# A helical minibinder against an Arcobacteraceae winged helix-turn-helix domain

The starting design is a 90-residue minibinder that has no dependable placement on its target, a winged helix-turn-helix domain-containing protein from Arcobacteraceae. The target sequence may represent a single domain of that protein.

Target: MYENENEITLTKSERNLLFLLLNNRGKKITHNQIEEFVYSGVAKTSVAIRTLIKRLRAKLPKDTIKNILDEGYYIK

Starting design: SKKEELKAKLDATAADLVKNIDNARAAGGPNADDWILDAFYDALTEINEVEEELRALPEEERDPEVLQMIIDLRAEVRRRKAAHLARLAQ

Co-folded model of the target and the binder:
């Protein structure tokens, strides 16, 4: 059977974002922190970072990643 | 107009795809190919959002030119993504 075409597996960037959130549970992670950790400081638009969050959310249980004021994210 | 708004979003998606790929290639290194792949996934996600906006409109307001742009852009992005993945598999 070929692998799951729903693509439950995480891309490298999604895995790195998840790692960042899990290693900082309960703390706000900002767009700048995501850019630094996931993209090694290579410039990303806020739209691209929000889209990466959306992609990761689609692969996690509902309400795993929470929003916090001013474009922040965390896992409880 | 709503037609011009949606077309602008699709144009921006196409431009961002090119820019993000160029930035990844210029930065280089072991993550560049993954960042290029991210750009394809981001573009597809953004195209899906524009399609949702179009389909939320009354049927008579769903401009067929915008729909064709969605179809064409999605196909082009998928084709470029497949070519990228094929190069990585070599």
């Amino acid at each position: 059977m070929y692998e799951n075409e729903n693509e439950i597996t995480l891309t490298k960037s999604e895995r790195n974002l998840l790692f960042l959130l899990l290693n900082n549970r309960g703390k706000k992670i900002t767009h700048n922190q995501i850019e630094e950790f996931v993209y090694s400081g290579v410039a990303k638009t806020s739209v691209a970072i929000r889209t990466l969050i959306k992609r990761l959310r689609a692969k996690l249980p509902k309400d795993t990643i929470k929003n916090i004021l001013d474009e922040g994210y965390y896992i409880k | 107009s709503k037609k011009e708004e949606l077309k602008a979003k699709l144009d921006a998606t196409a431009a961002d795809l090119v820019k993000n790929i160029d930035n990844a290639r210029a930065a280089g290194g072991p993550n560049a190919d993954d960042w290029i792949l991210d750009a394809f996934y981001d573009a597809l996600t953004e195209i899906n959002e524009v399609e949702e906006e179009l389909r939320a409109l009354p049927e008579e307001e769903r401009d067929p030119e915008v729909l064709q742009m969605i179809i064409d852009l999605r196909a082009e992005v998928r084709r470029r993504k497949a070519a990228h993945l094929a190069r990585l598999a070599q």

Every structure and binding outcome here is a prediction, with no affinity measurement behind it. Mutations are always in the binder, and each mutant is built on and compared with the current lead, initially the starting design.

## The end of helix 1 and the start of helix 2

The first mutant combines N23→I in helix 1 with N31→Q in helix 2. With the starting pose unsettled, neither asparagine has a known partner. When you put these mutations into the binder, predicted affinity for the target falls. The mutant cannot be placed reliably either, so contacts offer no explanation, and it is set aside.

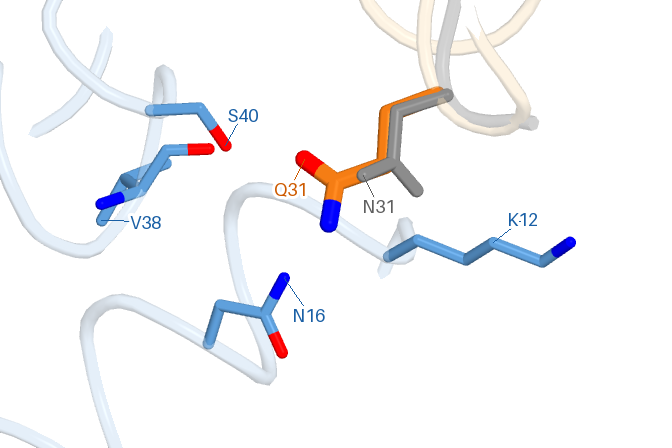
N31→Q near target K12, N16, V38 and S40, with the old side chain gray, the new one orange and target residues blue. Only one of the repeated predictions is pictured each time, with dashes for its possible hydrogen bonds; the text counts only contacts that most of the models share.

A27→F enlarges a helix 1 alanine that likewise has no assignable contacts. Evaluated for its effect on binding, it draws an unfavorable prediction. The aromatic ring adds hydrophobic surface without settling the pose, and the starting design remains the current lead.

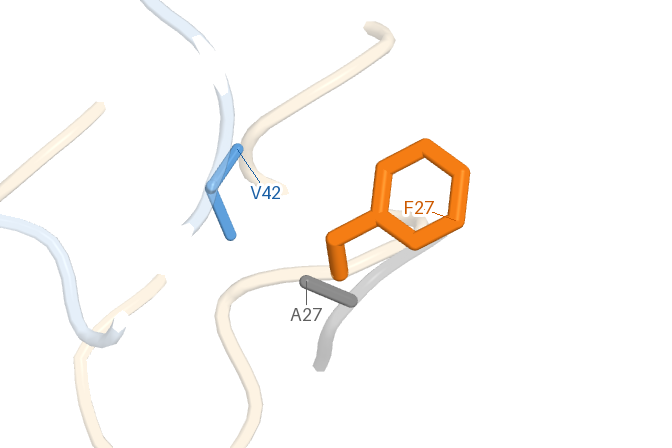
A27→F beside target V42.

## The face of helix 2

W35→F trims an aromatic side chain and D42→N removes a negative charge, both at helix 2 positions with no established partners. Next to the current lead, this mutant is predicted to bind far better, and it takes over.

A defined interface now appears. Binder F35 rests against target V38, Y39, S40 and V42, where a helix gives way to a loop. Binder N42 lies against target T51 and hydrogen-bonds to the target's R55 and A48 backbone. Unlike aspartate, asparagine can donate a hydrogen bond as well as accept one, which may suit this site. Because the mutations arrive together, neither can be credited alone.

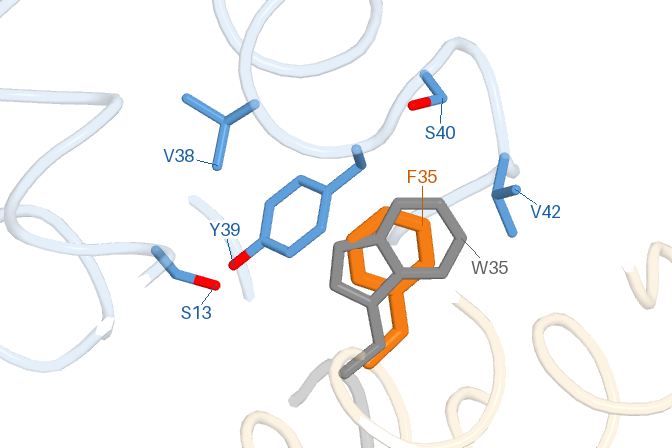
W35→F among target S13, V38, Y39, S40 and V42.

## Around target K12 and the neighboring loop

The next mutant pairs A12→E, at a helix 1 position without a lasting contact, with N31→D, where the asparagine hydrogen-bonds to target K12. Following these mutations, the target is expected to be bound better than by the current lead, and both are carried forward. Binder E12 reaches target V47, while D31 forms a salt bridge with target K12. Pairing opposite charges is a plausible source of the gain, though the two mutations are not separated.

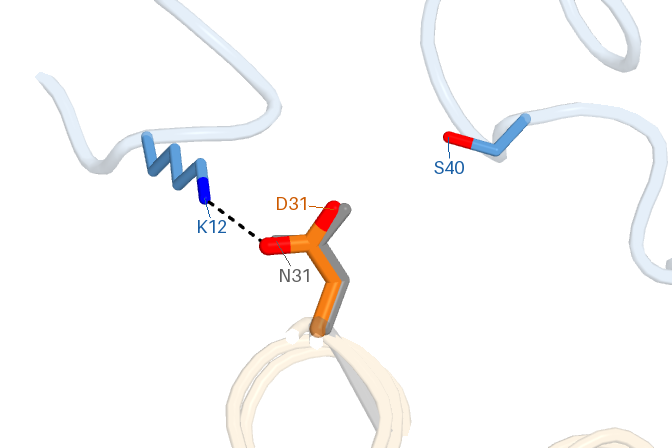
N31→D with target K12 and S40.

G29→N adds a side chain in the loop between binder helices 1 and 2, where glycine has no steady partner. With this mutation, the modelled complex holds together about as well as before. N29 touches target V42, but that contact apparently adds little, and G29 stays.

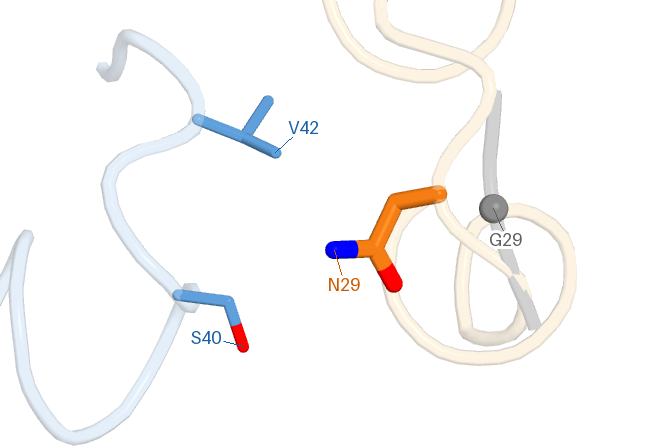
G29→N near target S40 and V42.

## Along helix 2, toward target T51 and R55

F35→L replaces the ring lying on target Y39, S40 and V42, while E46→M replaces a glutamate that touches and hydrogen-bonds to target T51. When you put both into the binder, predicted affinity drops sharply.

L35 keeps target Y39 and V42, and M46 contacts target V47 instead of T51. Binder D31 gains a hydrogen bond to target S40, but binder N20 loses its hydrogen bonding to the backbone and side chain of target T45. The lost polar contacts on both helices may explain the drop, and the pair is rejected.

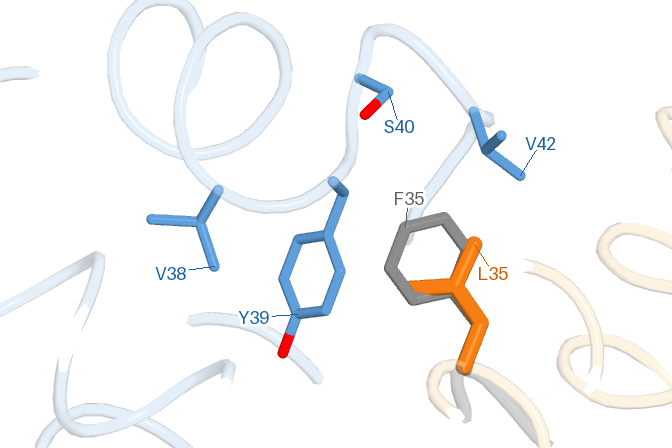
F35→L against target V38, Y39, S40 and V42.

T45→Y changes a binder threonine in helix 2 that sits against target T51 and R55. Evaluated for binding, it receives a favorable prediction and joins the current lead. Y45 retains those partners and also reaches target K54. Lysine and arginine have long hydrocarbon stems beneath their charges, and a broad ring probably covers them better than threonine does.

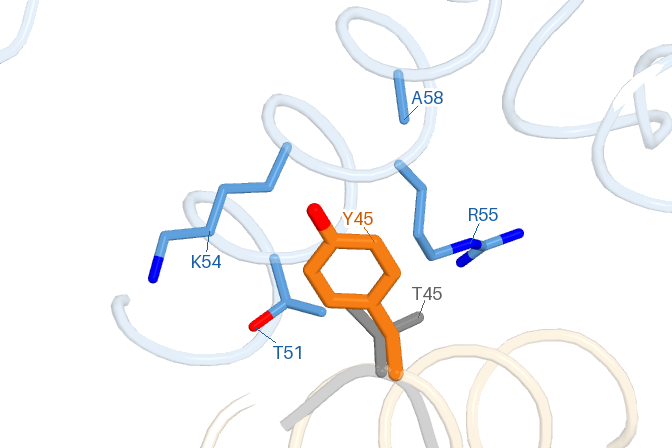
T45→Y beside target T51, K54, R55 and A58.

N42→W replaces the amide that lies on target T51 and hydrogen-bonds to the target's R55 and A48 backbone. Next to the current lead, the mutant is predicted to bind far worse. It no longer has a reliable pose. Tryptophan is probably too bulky here and cannot reproduce the amide's hydrogen bonding, so N42 stays.

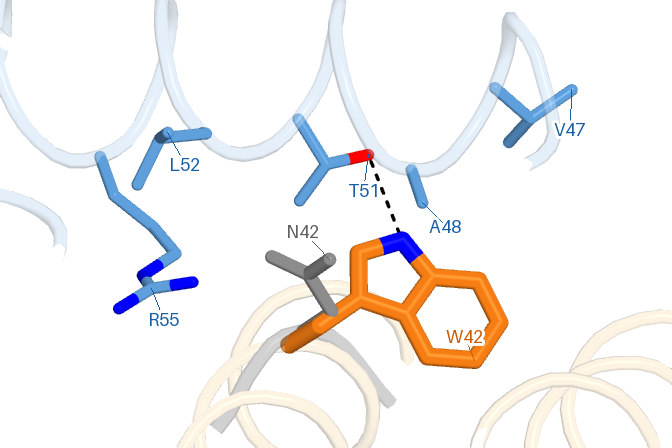
N42→W among target V47, A48, T51, L52 and R55.

Y41→D replaces a helix 2 ring resting on target T11 and R55, and it comes with N42→L, which swaps the same amide for a hydrocarbon of similar size. Following these mutations, the target is expected to be bound much more weakly than by the current lead.

D41 only grazes target R55. L42 fits against target A48, T51 and L52 but makes no hydrogen bonds. Elsewhere, binder E12 and N23 pick up packing on target V47 and A43 respectively, and binder D38 gains a salt bridge to target K44. Meanwhile, binder D34 and E49 stop packing against target K12 and K54. The new contacts seem not to repay the lost ring and hydrogen bonds, and neither mutation is kept.

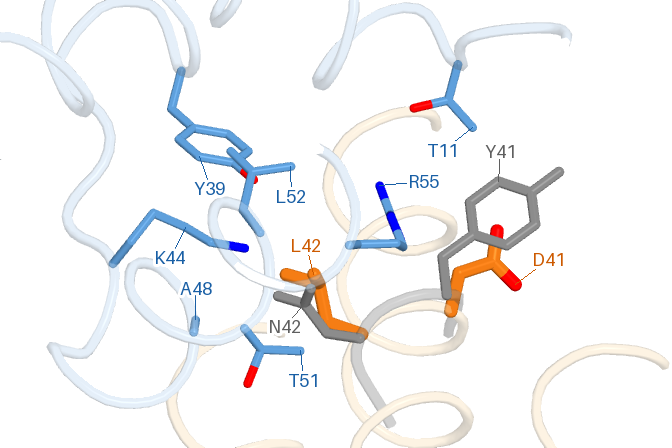
N42→L and Y41→D with target T11, Y39, K44, A48, T51, L52 and R55.

## Helix 1 and the middle of helix 2

E12→Y changes a residue that only brushes target V47 in the current lead. Its companion, D38→W, replaces a helix 2 aspartate that hydrogen-bonds to target S13 and Y39, lies against that tyrosine and forms a salt bridge with target R55. Owing to these mutations, the modelled complex weakens greatly, and they are discarded. The binder cannot be placed with any certainty. Losing D38's polar network is the likelier cause, although Y12 may contribute.

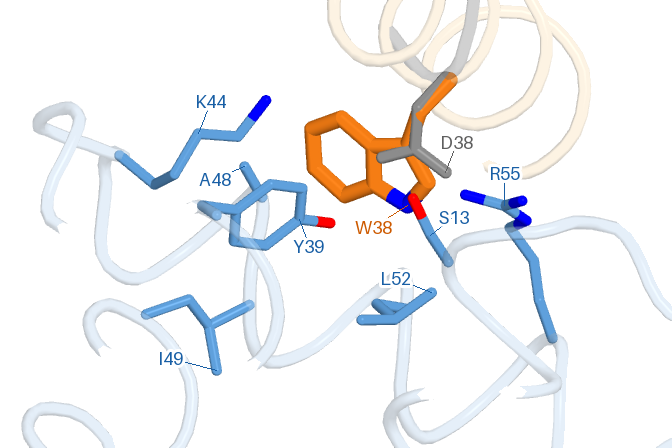
D38→W, with the mutant laid onto the earlier design's pose, near target S13, Y39, K44, A48, I49, L52 and R55.

N23→R replaces an asparagine hydrogen-bonded to the backbone of target A43, and Y45→R replaces the ring on target T51, K54 and R55. When you put these arginines into the binder, predicted affinity falls steeply. The pose again becomes uncertain. R45 would bring positive charge next to target K54 and R55, so repulsion is plausible, but R23 could share the blame. The current lead stands.

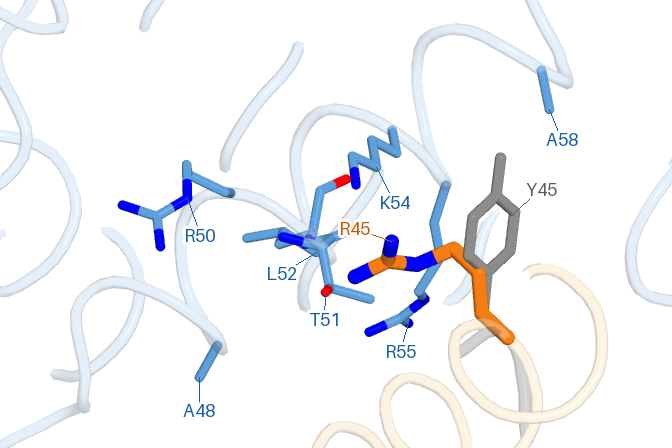
Y45→R, with the mutant laid onto the earlier design's pose, near target A48, R50, T51, L52, K54, R55 and A58.

A27→V enlarges an alanine touching target V42, while D38→I removes the carboxylate that engages target S13, Y39 and R55. The pair is evaluated for binding, and the computed call is strongly unfavorable. No dependable pose emerges, and the mutant is dropped. Isoleucine offers those polar groups neither charge nor hydrogen bonds, which is a likely problem, though valine might also crowd the target loop.

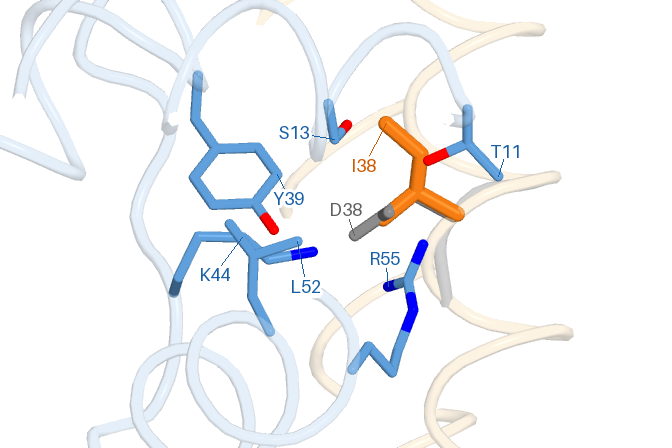
D38→I, with the mutant laid onto the earlier design's pose, near target T11, S13, Y39, K44, L52 and R55.

## Position 35 and the target loop

F35→V shrinks the side chain covering target V38, Y39, S40 and V42, and E46→D shortens the acid that hydrogen-bonds to target T51. Next to the current lead, this mutant is predicted to bind about equally well, and it is not adopted.

V35 keeps only target Y39 and V42, while D46 preserves the hydrogen bond and packing at target T51. Binder D31 now touches and hydrogen-bonds to target S40, and binder N23 settles against target A43, perhaps compensating. A ring at 35 thus seems dispensable. Since L35 had the same partners as V35, suspicion for that earlier loss shifts toward E46→M, without proving it.

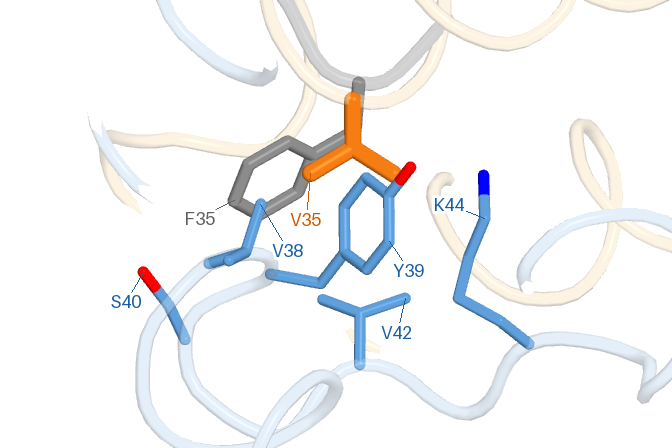
F35→V with target V38, Y39, S40, V42 and K44.

D16→E lengthens a helix 1 aspartate that hydrogen-bonds to target T45 and lies against both it and V47. Alongside it, F35→W restores the original tryptophan at the V38, Y39, S40 and V42 patch of the target. Following these mutations, binding is expected to be far worse than with the current lead.

E16 holds on to target T45 but loses V47. W35 contacts target Y39, S40 and V42 and hydrogen-bonds to the V38 backbone. However, binder N20 and N23 lose their hydrogen bonds to target T45 and A43. Either larger side chain could be nudging helix 1 off the loop, and neither is retained.

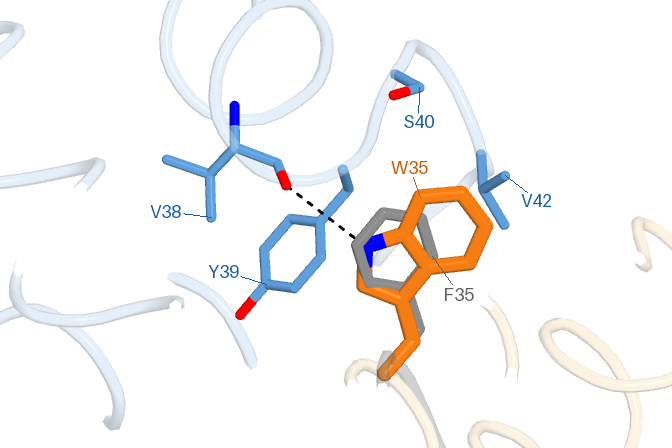
F35→W against target V38, Y39, S40 and V42.

## The neighbors of target R55 and K12

D38→H and N42→Y put rings in place of two residues that engage target R55. The aspartate also hydrogen-bonds to target S13 and Y39, and the asparagine to the target's A48 backbone. Owing to this pair, the complex is predicted to weaken severely, so it goes no further. The placement is unreliable, probably because the rings add bulk and remove a negative charge where compact polar groups fit.

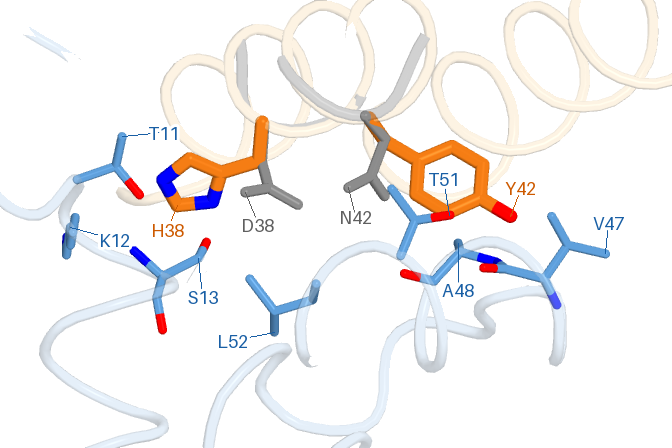
D38→H and N42→Y, with the mutant laid onto the earlier design's pose, near target T11, K12, S13, V47, A48, T51 and L52.

D34→Q neutralizes a helix 2 aspartate that packs against target K12 and forms a salt bridge with it. Y41→I removes the ring from target T11 and R55. When you put both into the binder, predicted affinity falls a long way. Neither new residue holds a steady contact, and binder D16 loses its hydrogen bond to target T45. The missing salt bridge and aromatic packing could each matter, and the current lead is unchanged.

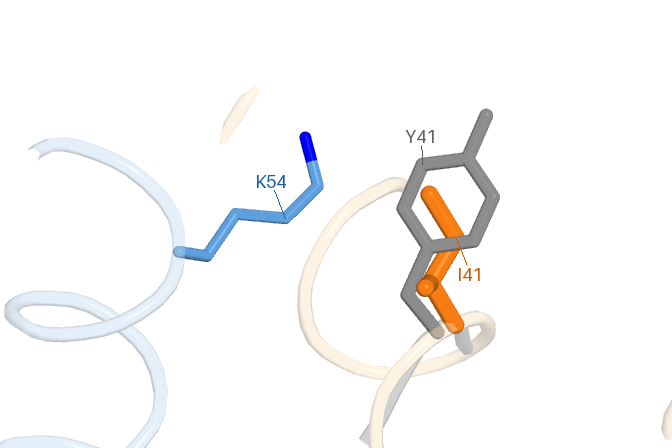
Y41→I, with the old binder laid onto the new pose and target K54 drawn.

## Helix 1 near target V47

E12→D shortens the glutamate that skims target V47. Evaluated for binding, it draws a roughly neutral prediction, and E12 stays. D12 has no lasting contact, which suggests that touching target V47 from here matters little and that N31→D may have supplied more of the earlier gain.

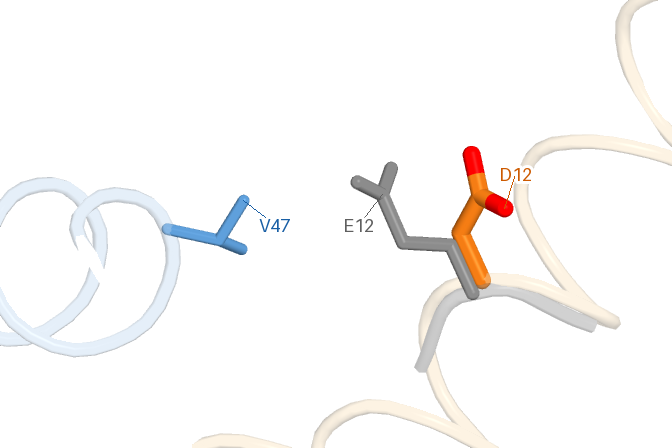
E12→D near target V47.

## The resulting design

The best design overall carries A12→E, N31→D, W35→F, D42→N and T45→Y. It is predicted to bind far better than the starting design, with a confidently modelled interface.

Final design: SKKEELKAKLDETAADLVKNIDNARAAGGPDADDFILDAFYNALYEINEVEEELRALPEEERDPEVLQMIIDLRAEVRRRKAAHLARLAQ

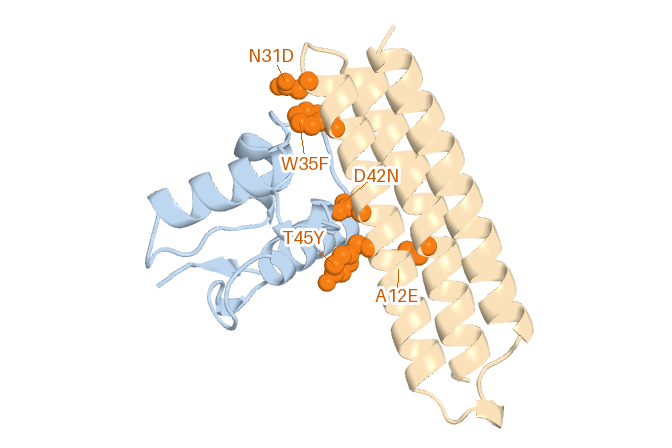
The whole final complex, with the target pale blue, the binder pale orange and side chains that differ from the start as orange spheres.

## What the target wants

The predictions favor compact polar residues at the center of binder helix 2. D38 supplies a carboxylate to target S13, Y39 and R55, and N42 supplies an amide to the target's R55 and A48 backbone. Every replacement of either in the current lead brings a large predicted loss, although only N42→W is tested alone.

Around that center, they favor rings at binder 41 and 45, lying on the target's R55 and nearby residues, and acids at 31, 34 and 49, facing target K12 and K54. Position 46 appears to need a hydrogen bond to target T51, from glutamate or aspartate. Position 35 suits a hydrophobic side chain against target Y39 and V42, either phenylalanine or, alongside D46, valine.

On helix 1, binder D16, N20 and N23 hydrogen-bond to the target loop at T45 and A43, with K19 and A27 adding packing. Positions 12 and 29 seem to offer little. The predictions argue against bulky or purely hydrophobic residues at 38 and 42 and, more tentatively, against positive charge at 45 or any change that draws helix 1 away from the target loop.